Substitutions in a minibinder against CbiX

The target was the bacterial cobalamin biosynthesis protein CbiX: MKALLIIAHGSRRHQSNDEVTNIAKQIRTCEEHDFDIVESAFLELAETLIPTGIERCIKSGAKEIIVVPYFLNSGTHVTKDIPEIISAQKSLYPDINITLTRHLGASPVMLDLILQTASDTVIN

The starting minibinder was: SMEEELRAMKAMLDRMLGMLREMRRRARESGEEDEEAEAAEEALSHAYMKLSMRYYKLKAEYKASQ

Backbone model:
């Protein structure tokens, strides 16, 4: 089974964390992808931290986990902390294929997303 | 030993997590902004994250040595 794990920084504001969790819920109900499992986790300031999120994917039957950093910019978390956490998890679960992608802000489609968002006031 | 160190780290992580859960519960029930309590929660959460990173790194090294 293939899992998508969306990871964010985390916030004391529950609404901020809920926004990320709700994205994972929405993806689960989509039929246009190949992920059997979709979860979210946080670096800090939340109940579900990244190691726990990975363990949940594995317990749900994942043999492959794609980890997507829900970050706009590359700071120390994106360039150092998250890679270190993922590296340790890979070592603990050698039979699980864990892949860390680039953060959302580095996605080629970010330009289109910005421009579409700027025009949403016309559409909404 | 690595095993003793891992056990001590895990106990500390469990204690810190319990403290974080209690801090969040009290903040939610209070409904009031408390700048000192928020700063304390942030500091403890960051310390928990740092110790957790050390714990999982050492745990992976220990498992590899078995």
């Amino acid at each position: 089974m293939k899992a998508l794990l969306i990871i964010a920084h985390g916030s004391r504001r529950h609404q901020s964390n809920d926004e990320v969790t709700n994205i994972a819920k929405q993806i689960r109900t989509c039929e246009e992808h190949d992920f059997d499992i979709v979860e979210s986790a946080f670096l800090e300031l939340a109940e579900t931290l990244i190691p726990t999120g990975i363990e949940r994917c594995i317990k749900s039957g994942a043999k492959e986990i794609i980890v997507v950093p829900y970050f706009l910019n590359s700071g120390t978390h994106v360039t150092k902390d998250i890679p270190e956490i993922i590296s340790a998890q890979k070592s603990l679960y050698p039979d699980i294929n864990i892949t860390l992608t680039r953060h959302l802000g580095a996605s080629p489609v970010m330009l289109d997303l910005i421009l579409q968002t700027a025009s949403d006031t016309v559409i909404n | 030993s690595m095993e003793e160190e891992l056990r001590a780290m895990k106990a500390m992580l469990d204690r810190m997590l319990g403290m974080l859960r209690e801090m969040r519960r009290r903040a939610r029930e209070s409904g009031e902004e408390d700048e000192e309590a928020e700063a304390a929660e942030e500091a403890l959460s960051h310390a928990y994250m740092k110790l957790s990173m050390r714990y999982y790194k050492l745990k992976a090294e220990y498992k590899a040595s078995q």

Nothing here was measured experimentally, and the structures and binding effects are all computational predictions.

The first step put E41Q and K63R into helix 2 of the starting design, which served as the initial parent sequence. Binder Glu41 had rested against target Arg12, while Lys63 lay against target Leu92 and hydrogen-bonded to its backbone. The pair came out behind in the prediction and was dropped. The variant could not be placed reliably on the target, and the cost of neutralizing an acid beside an arginine could not be separated from that of enlarging the lysine.

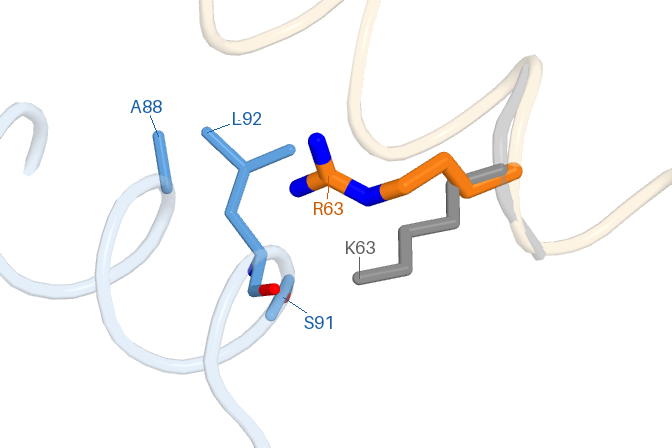
K63R near target Ala88, Ser91 and Leu92, with the variant laid onto the parent's pose, the old side chain in gray, the new one in orange and target residues in blue. The close-ups each come from a single predicted structure, whose polar contacts are dashed; the text counts only contacts that most of the models share.

Next came R15M in helix 1 and K50R in helix 2. Binder Arg15 had no lasting contact with the target, and Lys50 formed a salt bridge with target Asp81. The predicted effect was about neutral, so the parent sequence stayed. Neither new residue held a steady contact, which suggested that the bridge to Asp81 was dispensable.

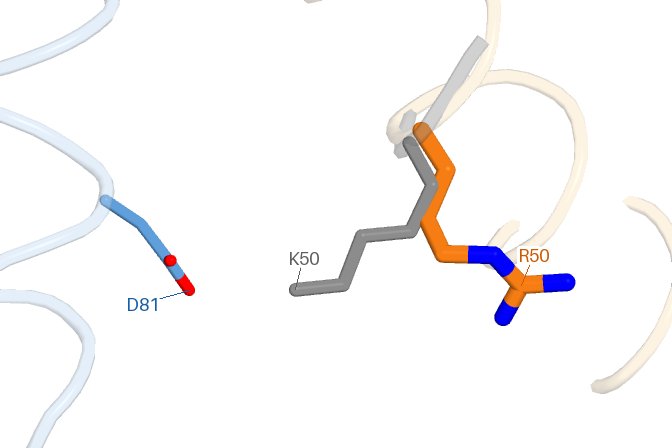
K50R beside target Asp81.

K50R was then paired with K57M, changing both the lysine that bridged to target Asp81 and one two turns along, which only grazed target Ala88. Here the predicted effect was negative, with no dependable model of the complex, and neither substitution was kept. Since K50R had been tolerated in the previous pair, suspicion fell on the loss of Lys57, although K57M was never tested alone.

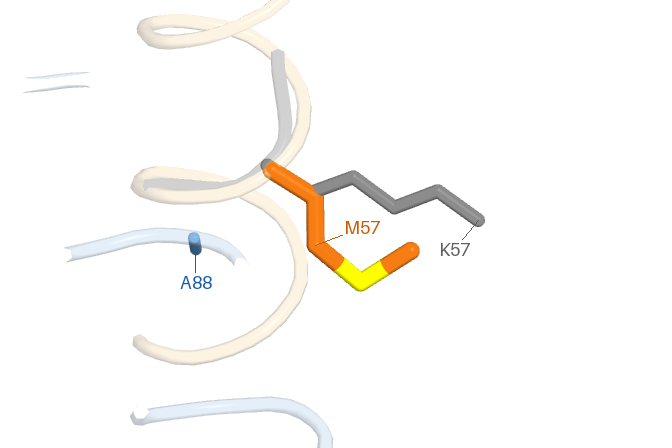
K57M beside target Ala88.

The fourth step was E38A, early in helix 2, where the glutamate lay against target Arg12 and formed a salt bridge with it. This variant came out ahead in the prediction and became the parent sequence. Ala38 still touched Arg12, while binder Glu41 gained a salt bridge to that arginine and Glu42 lost one. Three glutamates may have been more than one arginine could use, and alanine, which favors helices, perhaps eased repulsion among them.

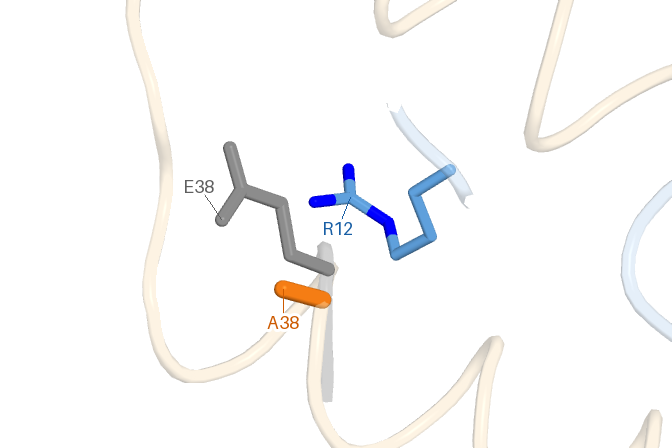
E38A beside target Arg12.

K10R exchanged one basic residue for another at a helix 1 position with no persistent target contact. The prediction put it behind, and Lys10 stayed. No trustworthy placement emerged, and the contacts offered no explanation.

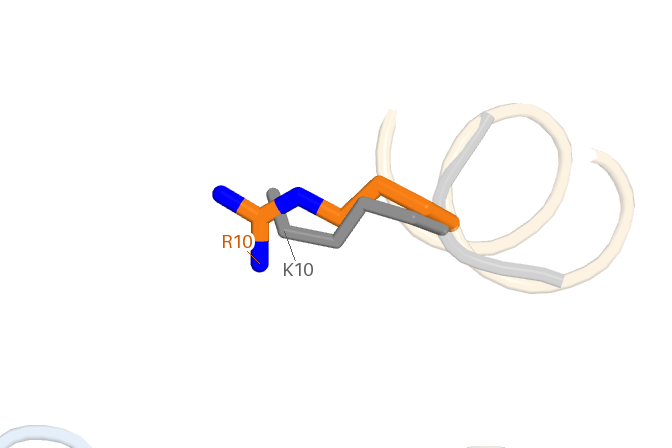
K10R, with no target residue near enough to draw.

K63A removed the side chain near the end of helix 2 that hydrogen-bonded to the backbone of target Leu92. Its predicted effect was negative, and it was set aside. Ala63 made no regular contact; elsewhere, binder Met49 picked up target His77 and binder Glu42 lost touch with target Leu45. A methyl group can neither reach as far as lysine nor donate a hydrogen bond, which may account for the loss.

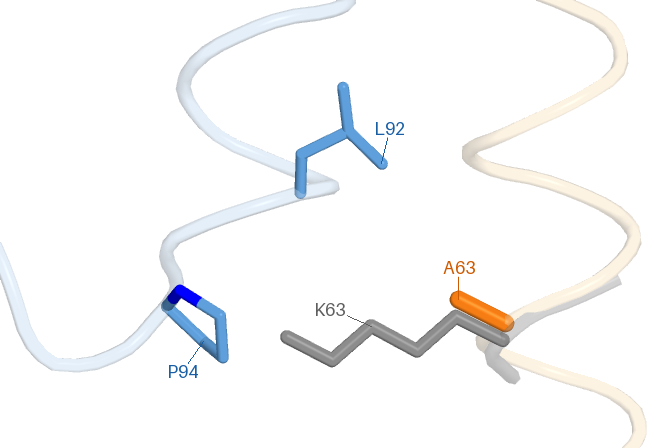
K63A near target Leu92 and Pro94.

In Y56S, serine replaced a helix 2 tyrosine whose ring lay against target Pro51 and Leu92. The variant fell far behind in the prediction and was discarded. Its position on the target was uncertain, but a small polar side chain would probably leave those two nonpolar residues poorly covered.

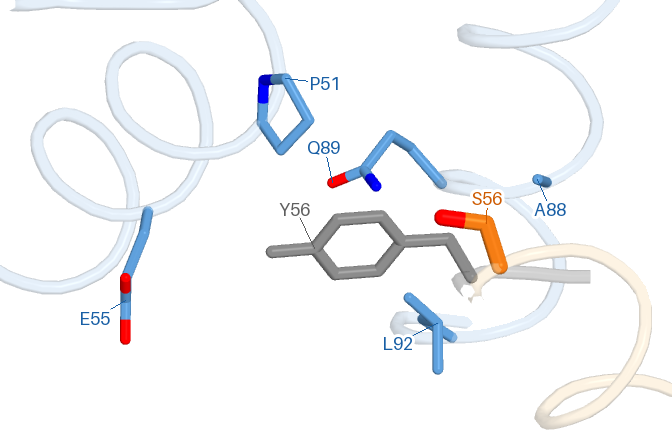
Y56S among target Pro51, Glu55, Ala88, Gln89 and Leu92.

One turn along, K59V altered a lysine that also leaned on target Leu92. The predicted effect was strongly negative, and the parent sequence was retained. There was no reliable complex to inspect. Lysine can make nonpolar contact through its long methylene chain, and valine was plausibly too short to do so here, besides being branched at the beta carbon, which suits a helix poorly.

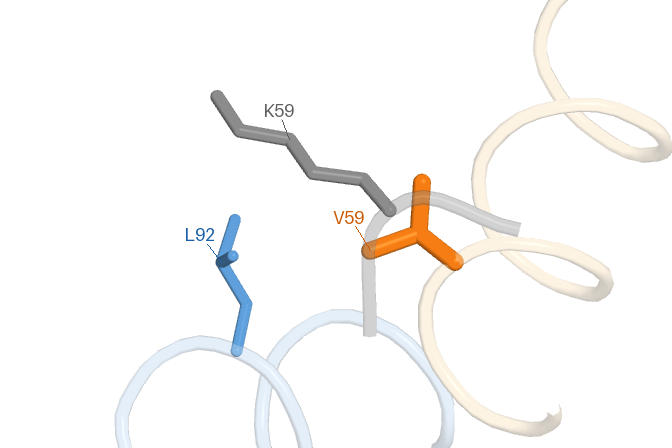
K59V beside target Leu92.

E42S shortened a helix 2 glutamate that touched target Arg12 and Leu45. It came out far behind in the prediction, so Glu42 remained. The model settled on no clear binding arrangement. Because the salt bridge from this position had already gone with E38A, the glutamate's value may have lain in its reach and in a more diffuse attraction to Arg12.

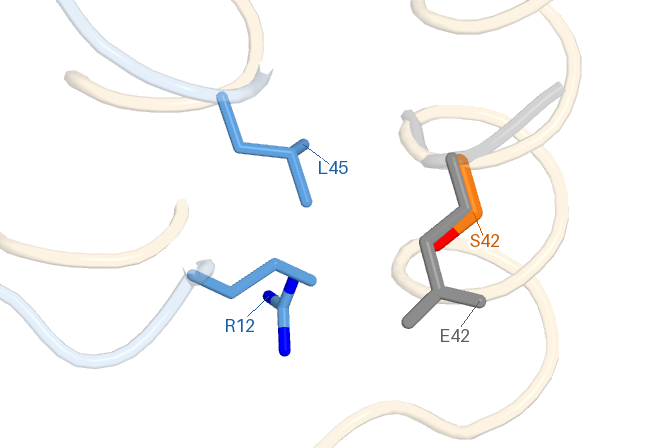
E42S near target Arg12 and Leu45.

The tenth step combined R21H and Y48W. Arg21, in helix 1, formed a salt bridge with target Glu47, and Tyr48, in helix 2, lay against target Leu49. Together they had a large negative predicted effect and were rejected. No convincing complex was obtained. Histidine is shorter than arginine and mostly uncharged, so it would probably give up the bridge, while tryptophan might crowd the target loop; either could have been responsible.

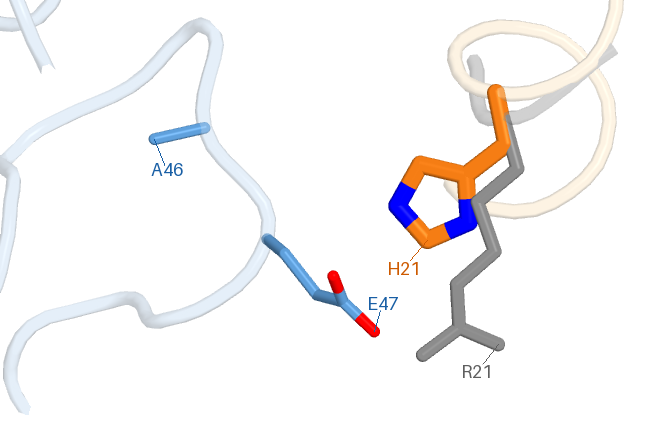
R21H near target Ala46 and Glu47.

R28L and E42K followed, changing a helix 1 arginine that just brushed target His14 and the glutamate against target Arg12 and Leu45. This pair finished behind in the prediction and was not carried forward. Its placement was unresolved. Repulsion between Lys42 and target Arg12 would be a reasonable explanation, though the share due to R28L was unknown.

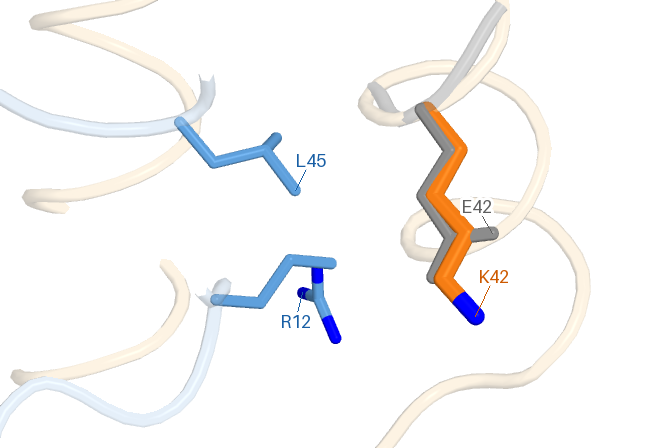
E42K near target Arg12 and Leu45.

The next step joined R28E, reversing the charge at the edge of target His14, with Y48V, removing the ring that lay on target Leu49. The predicted effect was positive, and both entered the parent sequence. Glu28 now sat against His14 and hydrogen-bonded to it, and binder Arg24 also gained contact with that histidine. Val48 only skimmed Leu49, binder Glu42 lost target Leu45, and the bridge from binder Lys50 to target Asp81 disappeared. Closer engagement of His14 may have outweighed these losses, but neither substitution was isolated.

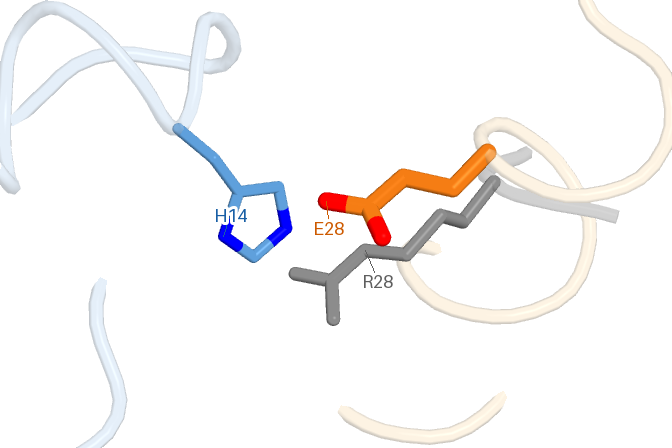
R28E beside target His14.

R24F and Y56W placed a new aromatic side chain on each helix. Binder Arg24 had hydrogen-bonded to target His14 and the backbone of Ser11 and Leu45, while lying against Arg12 and His14; binder Tyr56 touched target Pro51 in this parent. The prediction placed the variant behind, and it was dropped. Phe24 contacted target Leu45 and Ala46, Trp56 spread over target Pro51, Glu55 and Leu92, and binder Arg21 settled against target Glu47. The added packing perhaps failed to repay the lost hydrogen bonds, though the bulk of tryptophan could also have mattered.

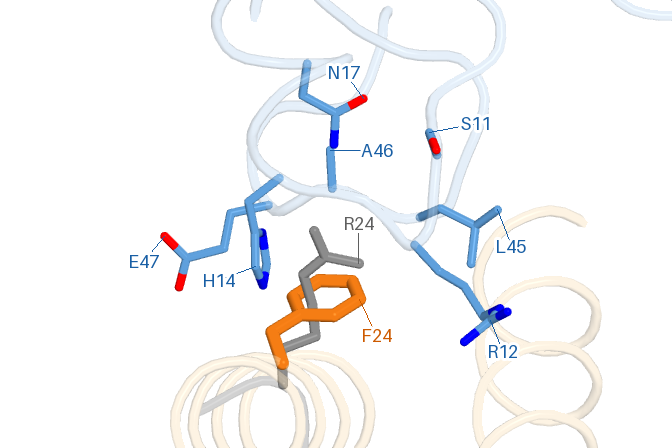
R24F among target Ser11, Arg12, His14, Leu45 and Ala46.

Three helix 2 substitutions then came together: V48R, M53I and K59L. Val48 had scarcely reached target Leu49, Met53 lay across target Asp81, Glu84 and Ile85, and Lys59 rested on target Leu92. The trio came out ahead in the prediction and formed the new parent sequence.

Arg48 lay along Leu49 and hydrogen-bonded to the backbone of target Ala46 and Glu47, a natural use of a long side chain tipped with donors. Ile53 and Leu59 kept their predecessors' partners. Elsewhere, binder Leu17 met target Glu47, His46 hydrogen-bonded to target Glu44, and Lys57 met target Glu84. Binder Arg24 stopped packing against target His14, and hydrogen bonds were lost from Ser45 to target Glu44 and from Lys63 to the Leu92 backbone. The new backbone bonds were a plausible source of the gain, but the credit belonged to the set.

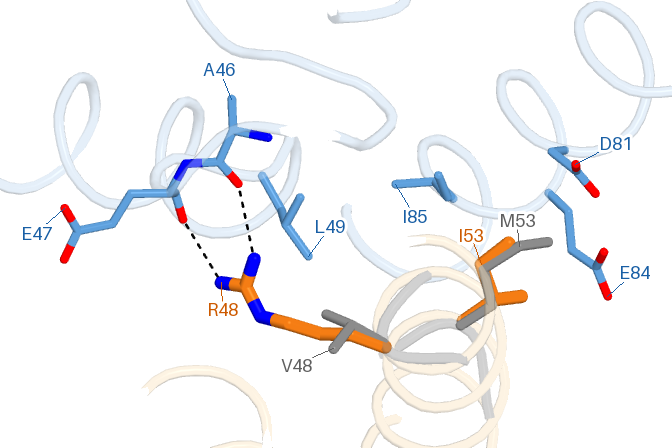
M53I and V48R with target Ala46, Glu47, Leu49, Asp81, Glu84 and Ile85.

Another triple comprised L17N in helix 1 with E42N and L59V in helix 2, where the old residues touched target Glu47, Arg12 and Leu92, respectively. The predicted effect was large and negative, leaving the parent sequence unchanged. Asn17 had no steady partner, Asn42 only brushed target Arg12, Glu44 and Leu45, and Val59 hardly reached Leu92. Binder Arg48 also lost both backbone hydrogen bonds, while contacts around target Glu44 and Leu45 rearranged. All three sites had loosened, consistent with the earlier results for short side chains at 42 and 59.

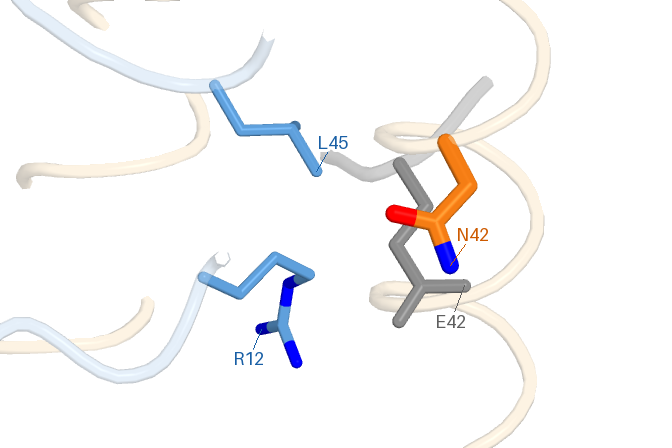
E42N near target Arg12 and Leu45.

Y56F took only the hydroxyl from the ring lying against target Pro51 and Leu92. The variant came out about level in the prediction, and tyrosine was kept. Phe56 made the same contacts. Set beside Y56S, this implied that the ring did the work and the hydroxyl added little.

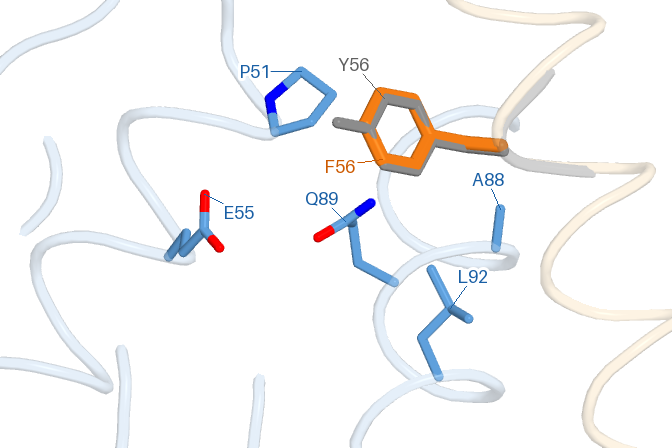
Y56F among target Pro51, Glu55, Ala88, Gln89 and Leu92.

S45K and H46N changed neighbors in the middle of helix 2. Binder Ser45 sat against target Leu45 and hydrogen-bonded to its backbone, and binder His46 hydrogen-bonded to target Glu44. The pair landed far behind in the prediction and was rejected. No secure placement was found. Lysine may not have fitted where serine approached the backbone so closely, and asparagine may have missed Glu44, but the effects could not be separated.

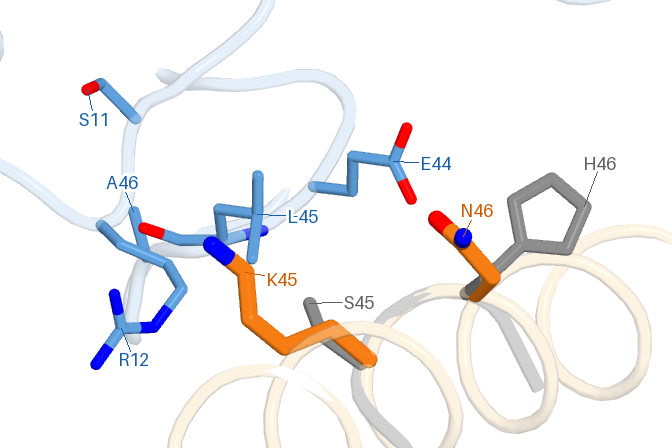
S45K and H46N laid onto the parent's pose, with target Ser11, Arg12, Glu44, Leu45 and Ala46.

The best design overall carried R28E, E38A, Y48R (by way of valine), M53I and K59L. It came out far ahead of the start in the prediction, with a confidently modelled interface.

Its sequence was: SMEEELRAMKAMLDRMLGMLREMRRRAEESGEEDEEAAAAEEALSHARMKLSIRYYKLLAEYKASQ

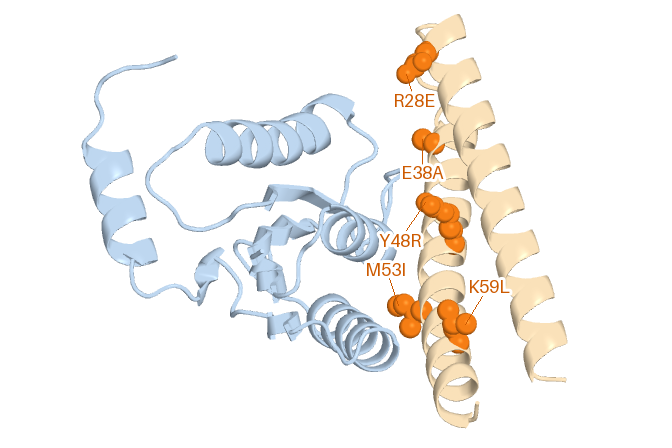
The whole final complex, with the target in pale blue, the binder in pale orange and side chains that differ from the start as orange spheres.

Taken together, the predictions favored a binder that met the CbiX loops with charges and hydrogen bonds. Target Arg12 was surrounded by acids, with salt bridges from binder Glu33 and Glu41 and contact from Glu42, although alanine was preferred to another glutamate at 38. Glutamate at 28, near target His14, was favored as part of a pair. Binder arginines supplied reach and donors: Arg21 to target Glu47, Arg24 to the Arg12 backbone, and Arg48 to the backbone of target Ala46 and Glu47. The small binder Ser45 fitted against target Leu45, with His46 and Met49 engaging target Glu44 and the methionine also covering target Leu43. Many of these preferences rested on modelled contacts or combined substitutions.

Against the target helices, the predictions favored nonpolar surface: isoleucine or methionine at binder position 53 by target Ile85, a tyrosine or phenylalanine ring at 56 over target Pro51 and Leu92, and leucine or lysine at 59 joining Ala60 on Leu92. Binder Lys57 added a salt bridge to target Glu84. The clearest things to avoid were serine at 42 or 56 and valine at 59, each of which had a large predicted cost alone. Combinations that replaced Arg21 or Arg24, or changed Ser45 and His46 together, were also disfavored.